# Replacements in an antibody Fv against a GIY-YIG domain-containing protein

The target is a GIY-YIG domain-containing protein from Hyphomicrobiales.

Target sequence: MSNLPFRPYTSVSPPTILWHGQSGVRYPFELWPIGTVFRDHPGVYIFCKPAANGNWDAVYIGETKSFQSRLTDGLAQHHQWVSIVHCGASHLCVMHVPGGLTLRERIETDLRRHIKTPCNLQ

Starting Fv, with heavy (HC) and light (LC) chains each numbered sequentially: VH: QVQLVQSGAEVKKPGSSVKVSCKASGGSILFLFFIWVRQAPGQGLEWMGRIMLNSGFANYAQKFQGRVTITADKSTTTAYMELSSLRSEDTAVYYCARANFYIGANVLDDWGQGTLVTVSS VL: DIQMTQSPSTLSASVGDRVTITCRASQSIGKLLAWYQQKPGKAPKLLIYKASSLQSGVPSRFSGSGSGTEFTLTISSLQPDDFATYYCQQAAVIPATFGQGTKLEIK

Here is the predicted structure of the unmutated complex.
Amino acid sequence: MSNLPFRPYTSVSPPTILWHGQSGVRYPFELWPIGTVFRDHPGVYIFCKPAANGNWDAVYIGETKSFQSRLTDGLAQHHQWVSIVHCGASHLCVMHVPGGLTLRERIETDLRRHIKTPCNLQ
Amino acid sequence: QVQLVQSGAEVKKPGSSVKVSCKASGGSILFLFFIWVRQAPGQGLEWMGRIMLNSGFANYAQKFQGRVTITADKSTTTAYMELSSLRSEDTAVYYCARANFYIGANVLDDWGQGTLVTVSS
Amino acid sequence: DIQMTQSPSTLSASVGDRVTITCRASQSIGKLLAWYQQKPGKAPKLLIYKASSLQSGVPSRFSGSGSGTEFTLTISSLQPDDFATYYCQQAAVIPATFGQGTKLEIK
């Protein structure tokens, strides 16, 4: 059962997208459109766009102590925002990770090592 | 400040379609969501849908799903709202607006002048 | 969808009066509420966002408060320019629904 406090201010259940790390771990992310109002929770996020065959291409992979701060209130000040938008990102994948910075960075690195980004922003 | 200029008033027959345009200029338009809101005579405001200009990704209120199509042309910074299968109840002023990410993705700080669409037999 | 209910539907007041308009959300929206002013024949104008933040260029006699499901818009000393219809809007989820409006009329 997902923890509802980490989700946006909606009761609609989002699609789940599995992203693969270099370690072989498959990480479950929730898929939300850009502009979604997120709550104050830590985790890993992936800006993405549609790909052929109904899959998704990653544009930028990051971590944050606050989805609300990074992906809602501070979205336009994100240091890669101009590049992310120019690459055609339309969505965000988010995965709640409550275990602290070291864990979030480990997951972020594992994903970045495996996943190619079309605009090579990482 | 972003300036939003909409196409002119239209008179339509029931069962037809209307396409309203909204051109943005000035300010920072790279981060622009166009939002469409309508207002029937003497009534309140009704959120219809939005589009992110750069990606072309649109979201619709369920009431309009299947009848409304929102598109955008990045090269002209113009959004379009097309409403099909028109009924007399669709008579309204149609507004476009923009969301300002600095104050909220769903908060409408710039508005077009409105486009009256009259549906009559 | 989140339903937004305003009260009163119509409010009569005189220049100089303090007026309060209330808005109720059908579920918690935190502080993600905006207030708009609309005059006849004109597009709405943003007054307040995030429940209490005043938009640039809006007179300081306008203020907002509240969180969760209950919100208020207050005009501390009504001016002739303030006679208009006022709308609240939840900004937490799409569709970003509006209240039905409150018409503020001269007494």

All structures here are computed, so every effect on binding is a prediction, not a measurement.

## HC leucine 30 to isoleucine, phenylalanine 33 to tyrosine, asparagine 54 to glycine and tyrosine 102 to serine

In the starting design, HC Leu30 and Asn54 rest on target Val85, HC Phe33 on target Ile34 and Gly35, and HC Tyr102 on target Ala76 and Gln77. The mutant replacing all four ranks far worse. It has no reliable pose, possibly because too many contacts are disturbed at once, and the start remains the parent sequence.

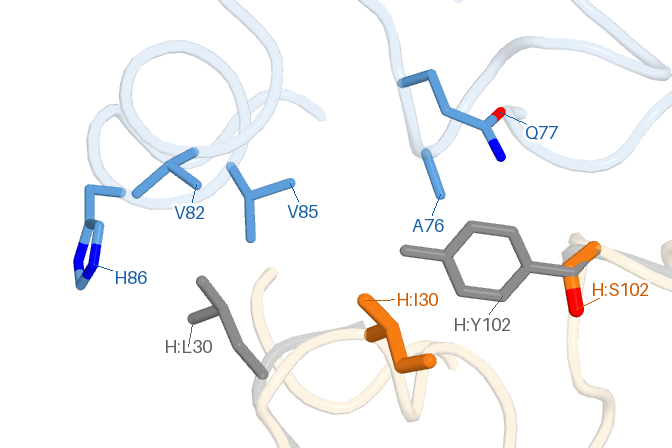
HC leucine 30 to isoleucine and tyrosine 102 to serine (old gray, new orange), overlaid on the parent pose by target Ala76, Gln77 and Val85 (blue). Each close-up shows one of several predicted models, with close polar atoms joined by dashes; the discussion ignores those that don't recur across predictions.

## HC phenylalanine 101 to leucine and aspartate 109 to alanine

HC Phe101 grazes target Thr72, Asp73 and Ala76, while HC Asp109 makes no lasting contact. This mutant is predicted to bind better and becomes the parent sequence.

HC Leu101 settles against target Ala76 and Trp81. Elsewhere, HC Ile29 gains target Trp81 and Val85, and HC Leu32 also reaches Val85. Leucine may fit this nonpolar patch better than a rigid ring, though removing the aspartate could contribute.

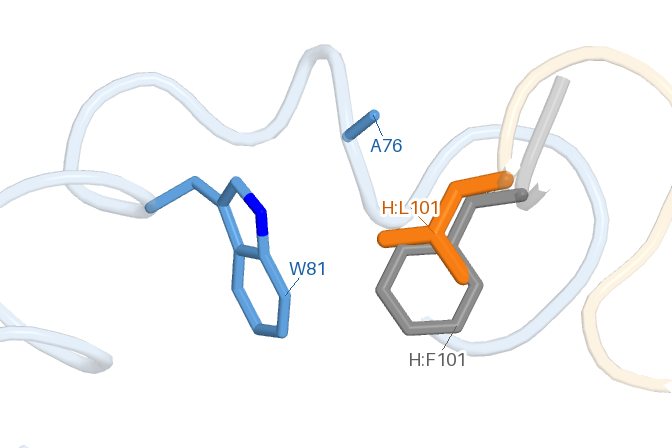
HC phenylalanine 101 to leucine, with target Ala76 and Trp81.

## HC serine 55 to glutamate, leucine 101 to aspartate and tyrosine 102 to phenylalanine; LC serine 28 to threonine

HC Ser55 meets target Ser90, HC Leu101 target Ala76 and Trp81, and HC Tyr102 target Gln77. LC Ser28 has no steady partner. Together the replacements are predicted to be very harmful, and no convincing complex emerges. Placing a charge against target Trp81 is one plausible cause.

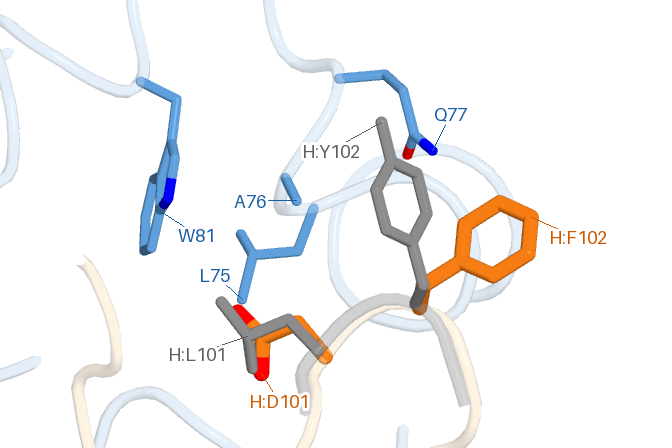
HC leucine 101 to aspartate and tyrosine 102 to phenylalanine, overlaid on the parent pose by target Ala76, Gln77 and Trp81.

## HC phenylalanine 57 to glutamine, leucine 101 to valine and alanine 105 to glutamate; LC isoleucine 94 to valine

HC Phe57 covers target Pro33 and His91, HC Leu101 target Ala76 and Trp81, and HC Ala105 target Gly35. LC Ile94 holds no contact. The mutant ranks far worse and cannot be placed with confidence. Three nonpolar contact residues become polar, shorter or charged, and any could be responsible.

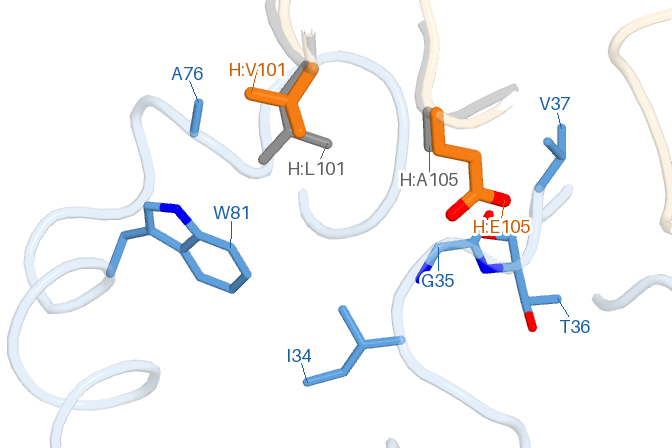
HC leucine 101 to valine and alanine 105 to glutamate, overlaid on the parent pose by target Gly35, Ala76 and Trp81.

## HC leucine 30 to isoleucine and methionine 52 to isoleucine

HC Leu30 now brushes target Ala76, and HC Met52 lies against target Ile34. The pair is predicted to be harmless but brings no gain, so the parent sequence stays.

HC Ile30 keeps the light contact, while HC Ile52 meets target Ser90 and HC Ser55 shifts from there to target Gly88. HC Ile29 adds a backbone hydrogen bond to target Trp81. These gains and losses may cancel.

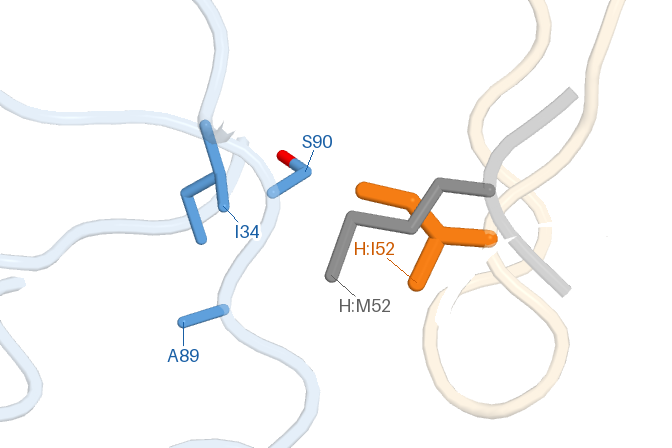
HC methionine 52 to isoleucine, with target Ile34, Ala89 and Ser90.

## HC leucine 101 to phenylalanine and tyrosine 102 to serine

HC Leu101 sits on target Ala76 and Trp81, and HC Tyr102 on target Gln77. With both replaced, the modelled interaction gets weaker. HC Phe101 contacts target Leu75 and Trp81, HC Ser102 skims target Asp73, and HC Ile29 loses target Trp81 and Val85. The bulkier ring may unsettle nearby packing, although its effect is not isolated.

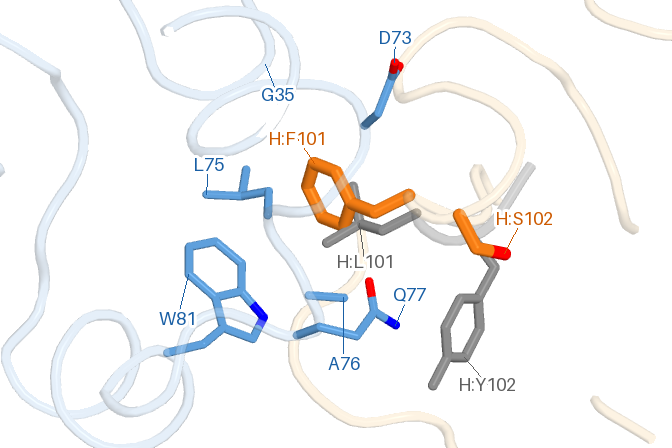
HC leucine 101 to phenylalanine and tyrosine 102 to serine, with target Asp73, Leu75, Ala76, Gln77 and Trp81.

## HC leucine 101 to isoleucine and alanine 105 to glycine

In the parent sequence, HC Leu101 touches target Ala76 and Trp81, and HC Ala105 touches target Gly35. The mutant is predicted to bind far worse. HC Ile101 keeps both partners, but HC Gly105 has none. The lost methyl group, a more flexible loop or isoleucine's different branching could each matter.

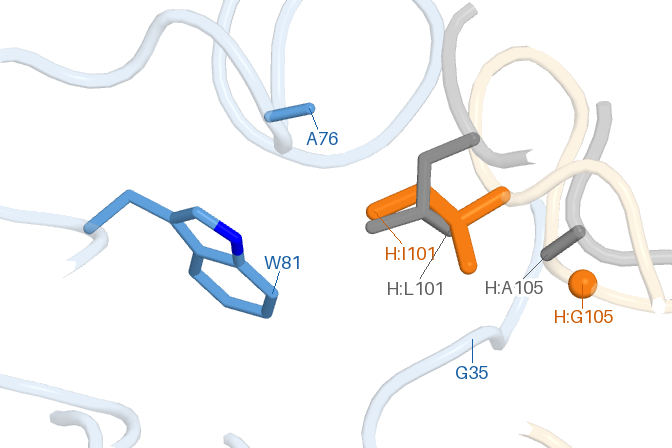
HC leucine 101 to isoleucine and alanine 105 to glycine, with target Gly35, Ala76 and Trp81.

## HC leucine 32 to threonine; LC serine 28 to asparagine

HC Leu32 leans on target Trp81 and Val85, whereas LC Ser28 has no stable contact. This mutant ranks worse.

HC Thr32 and Ile29 both lose that patch, and HC Leu101 loses target Ala76. In exchange, HC Phe31 reaches target Trp81 and LC Asn28 grazes target Tyr9. The smaller, polar threonine probably supports the hydrophobic cluster less well.

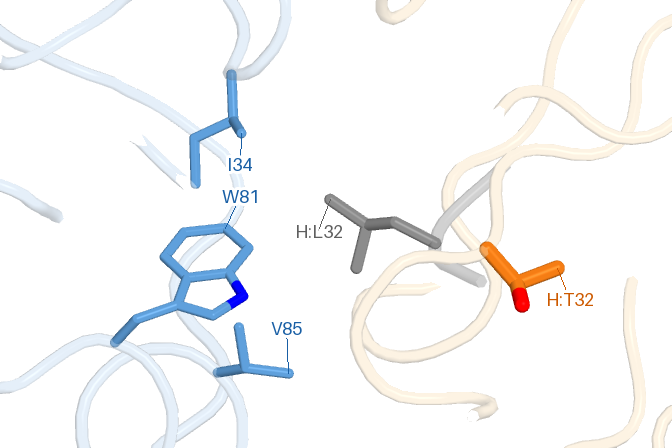
HC leucine 32 to threonine, with target Ile34, Trp81 and Val85.

## HC leucine 30 to isoleucine, phenylalanine 31 to alanine, arginine 50 to tyrosine and tyrosine 102 to serine

HC Leu30 brushes target Ala76, and HC Phe31 has no steady partner. HC Arg50 hydrogen-bonds to the backbone of target Ile34, and HC Tyr102 rests on target Gln77. The combination is predicted to be helpful, and all four replacements are carried forward.

HC Ala31 takes over target Trp81 and Val85 from HC Ile29, and HC Leu32 also loses Trp81. HC Tyr50 only skims target Pro33 and Ile34, HC Ser102 grazes target Asp73, and HC Ile30 holds no contact. A smaller residue at HC 31 may let the loop sit more comfortably, but the contacts alone do not explain the gain.

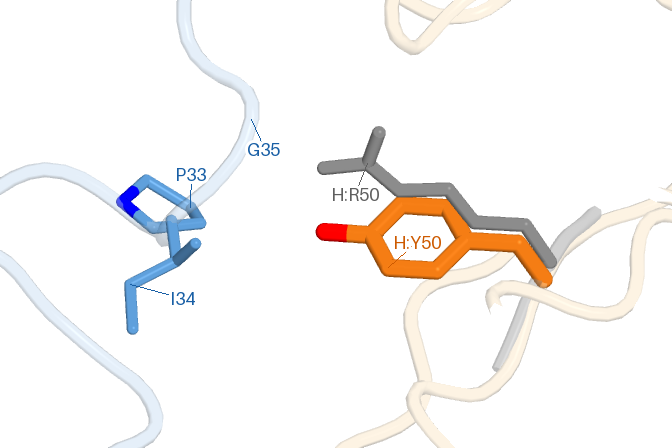
HC arginine 50 to tyrosine, with target Pro33, Ile34 and Gly35.

## HC tyrosine 50 to tryptophan, serine 55 to valine, phenylalanine 57 to leucine and leucine 101 to asparagine

HC Tyr50 lightly meets target Pro33 and Ile34, and HC Ser55 contacts target Ser90. HC Phe57 covers target Pro33, Ser90 and His91, and HC Leu101 target Leu75, Ala76 and Trp81. The mutant ranks far worse, with no dependable pose. A polar amide at HC 101 likely suits its nonpolar surroundings poorly, though the other replacements may share the blame.

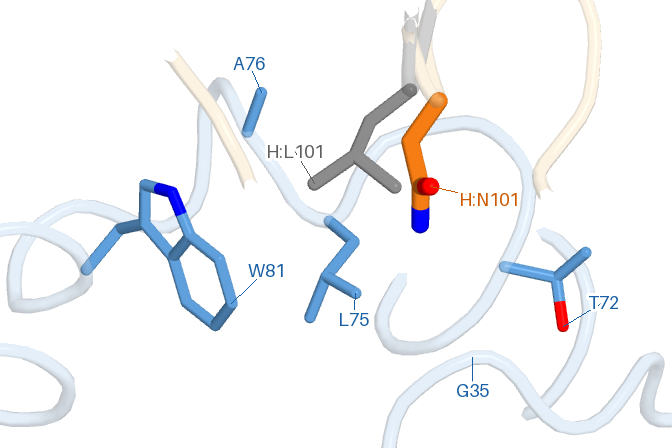
HC leucine 101 to asparagine, overlaid on the parent pose by target Leu75, Ala76 and Trp81.

## HC methionine 52 to isoleucine and asparagine 54 to alanine

HC Met52 presses on target Ile34, and HC Asn54 on target Val85. Replacing both is predicted to be very harmful and leaves the binding geometry uncertain. Since HC Ile52 is tolerated in an earlier mutant, suspicion falls on losing the polar group at HC 54, or on the combination in this parent sequence.

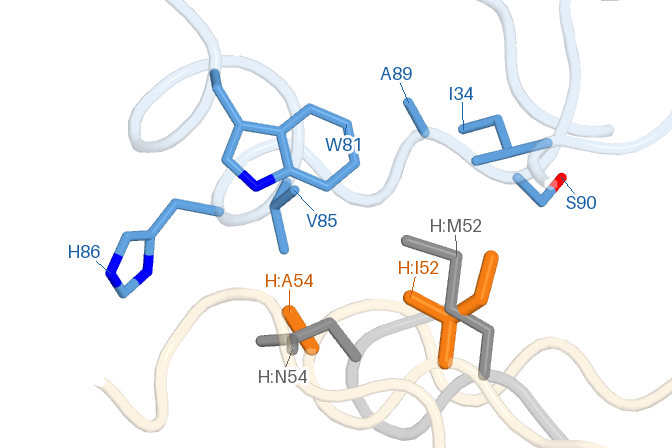
HC methionine 52 to isoleucine and asparagine 54 to alanine, with target Ile34, Val85 and Ser90.

## HC alanine 31 to glycine and asparagine 54 to serine

HC Ala31 lies against target Trp81 and Val85, and HC Asn54 shares Val85. The modelled interaction gets stronger, making this mutant the parent sequence. HC Gly31 only brushes the same pair, and HC Ser54 grazes target Val85 and Gly88. Lighter contacts do not explain the gain, although smaller residues might relieve crowding.

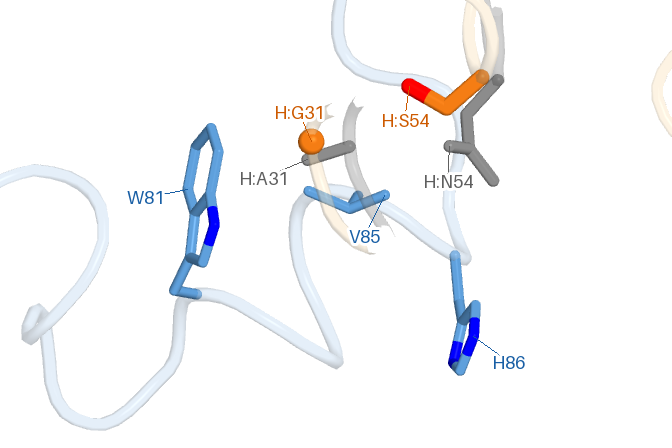
HC alanine 31 to glycine and asparagine 54 to serine, with target Trp81, Val85 and His86.

## HC phenylalanine 57 to leucine; LC isoleucine 29 to valine

HC Phe57 rests on target Pro33 and His91, while LC Ile29 just reaches target Tyr9. The mutant is predicted to bind far worse. HC Leu57 keeps both partners and adds target Ser90, and LC Val29 loses its faint contact. That hardly accounts for the drop, but a flat aromatic face may suit the proline and histidine rings better.

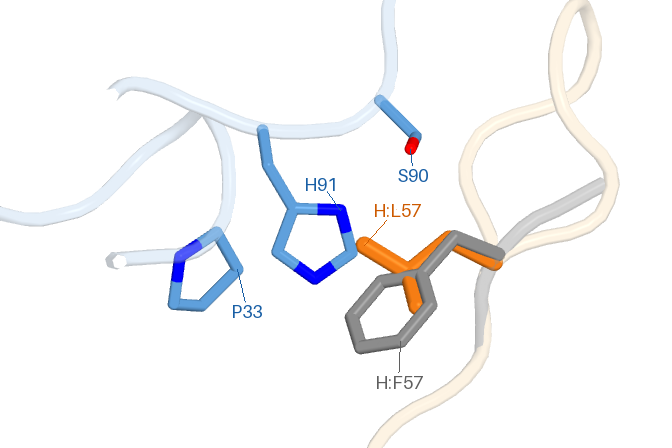
HC phenylalanine 57 to leucine, with target Pro33, Ser90 and His91.

## HC glycine 31 to phenylalanine and serine 54 to tyrosine; LC isoleucine 29 to tryptophan and leucine 32 to tyrosine

HC Gly31 skims target Trp81 and Val85, and HC Ser54 target Val85 and Gly88. LC Leu32 lies on target Tyr9, which LC Ile29 grazes. With four new aromatics, the mutant ranks worse.

HC Phe31 and LC Trp29 find no steady partner, while HC Tyr54 meets target Val85 and His86. LC Tyr32 trades target Tyr9 for Val37, Gln68, Thr72 and Asp73, hydrogen-bonding to the last. HC Ser102 gains a hydrogen bond to target Gln77, LC Lys31 a salt bridge to target Asp73, and LC Ala92 contact with target Val37. Strain from the added bulk may outweigh these gains.

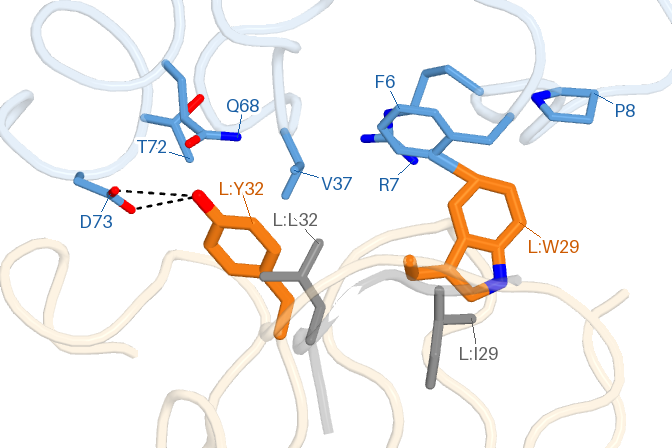
LC leucine 32 to tyrosine and isoleucine 29 to tryptophan, with target Val37, Gln68, Thr72 and Asp73.

## The resulting design

The best design overall: VH: QVQLVQSGAEVKKPGSSVKVSCKASGGSIIGLFFIWVRQAPGQGLEWMGYIMLSSGFANYAQKFQGRVTITADKSTTTAYMELSSLRSEDTAVYYCARANLSIGANVLADWGQGTLVTVSS VL: DIQMTQSPSTLSASVGDRVTITCRASQSIGKLLAWYQQKPGKAPKLLIYKASSLQSGVPSRFSGSGSGTEFTLTISSLQPDDFATYYCQQAAVIPATFGQGTKLEIK

It carries HC Ile30, Gly31, Tyr50, Ser54, Leu101, Ser102 and Ala109, with LC unchanged. It ranks far better than the start and has a confidently predicted interface.

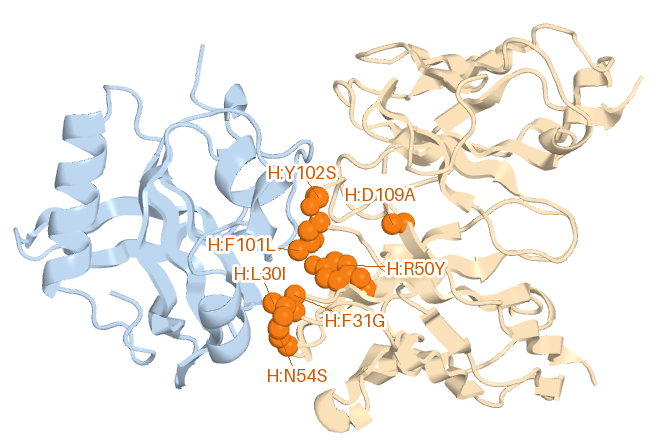
The final complex, with the target pale blue, the binder pale orange and side chains that differ from the start as orange spheres.

## What this target wants from a binder

The predictions favor a mostly nonpolar interface. HC Leu101 meets target Trp81, HC Ile30 target Val82 and Val85, and HC Phe33 and Met52 target Ile34. Aromatic HC Phe57 covers target Pro33 and His91, while the small HC Ala105 and Ser55 fit target Gly35 and Ser90 respectively. LC Leu32, Ala92 and Val93 surround target Tyr9, and LC Lys50 supplies a positive charge for target Asp73.

Because every mutant combines replacements, individual preferences are inferences. The better-ranked designs keep leucine at HC 32 and 101, a very small residue at HC 31 and a small polar one at HC 54. The predictions disfavor polar or charged residues at HC 101, glycine or glutamate at HC 105, losing the ring at HC 57, and adding several bulky aromatics even when they bring new contacts.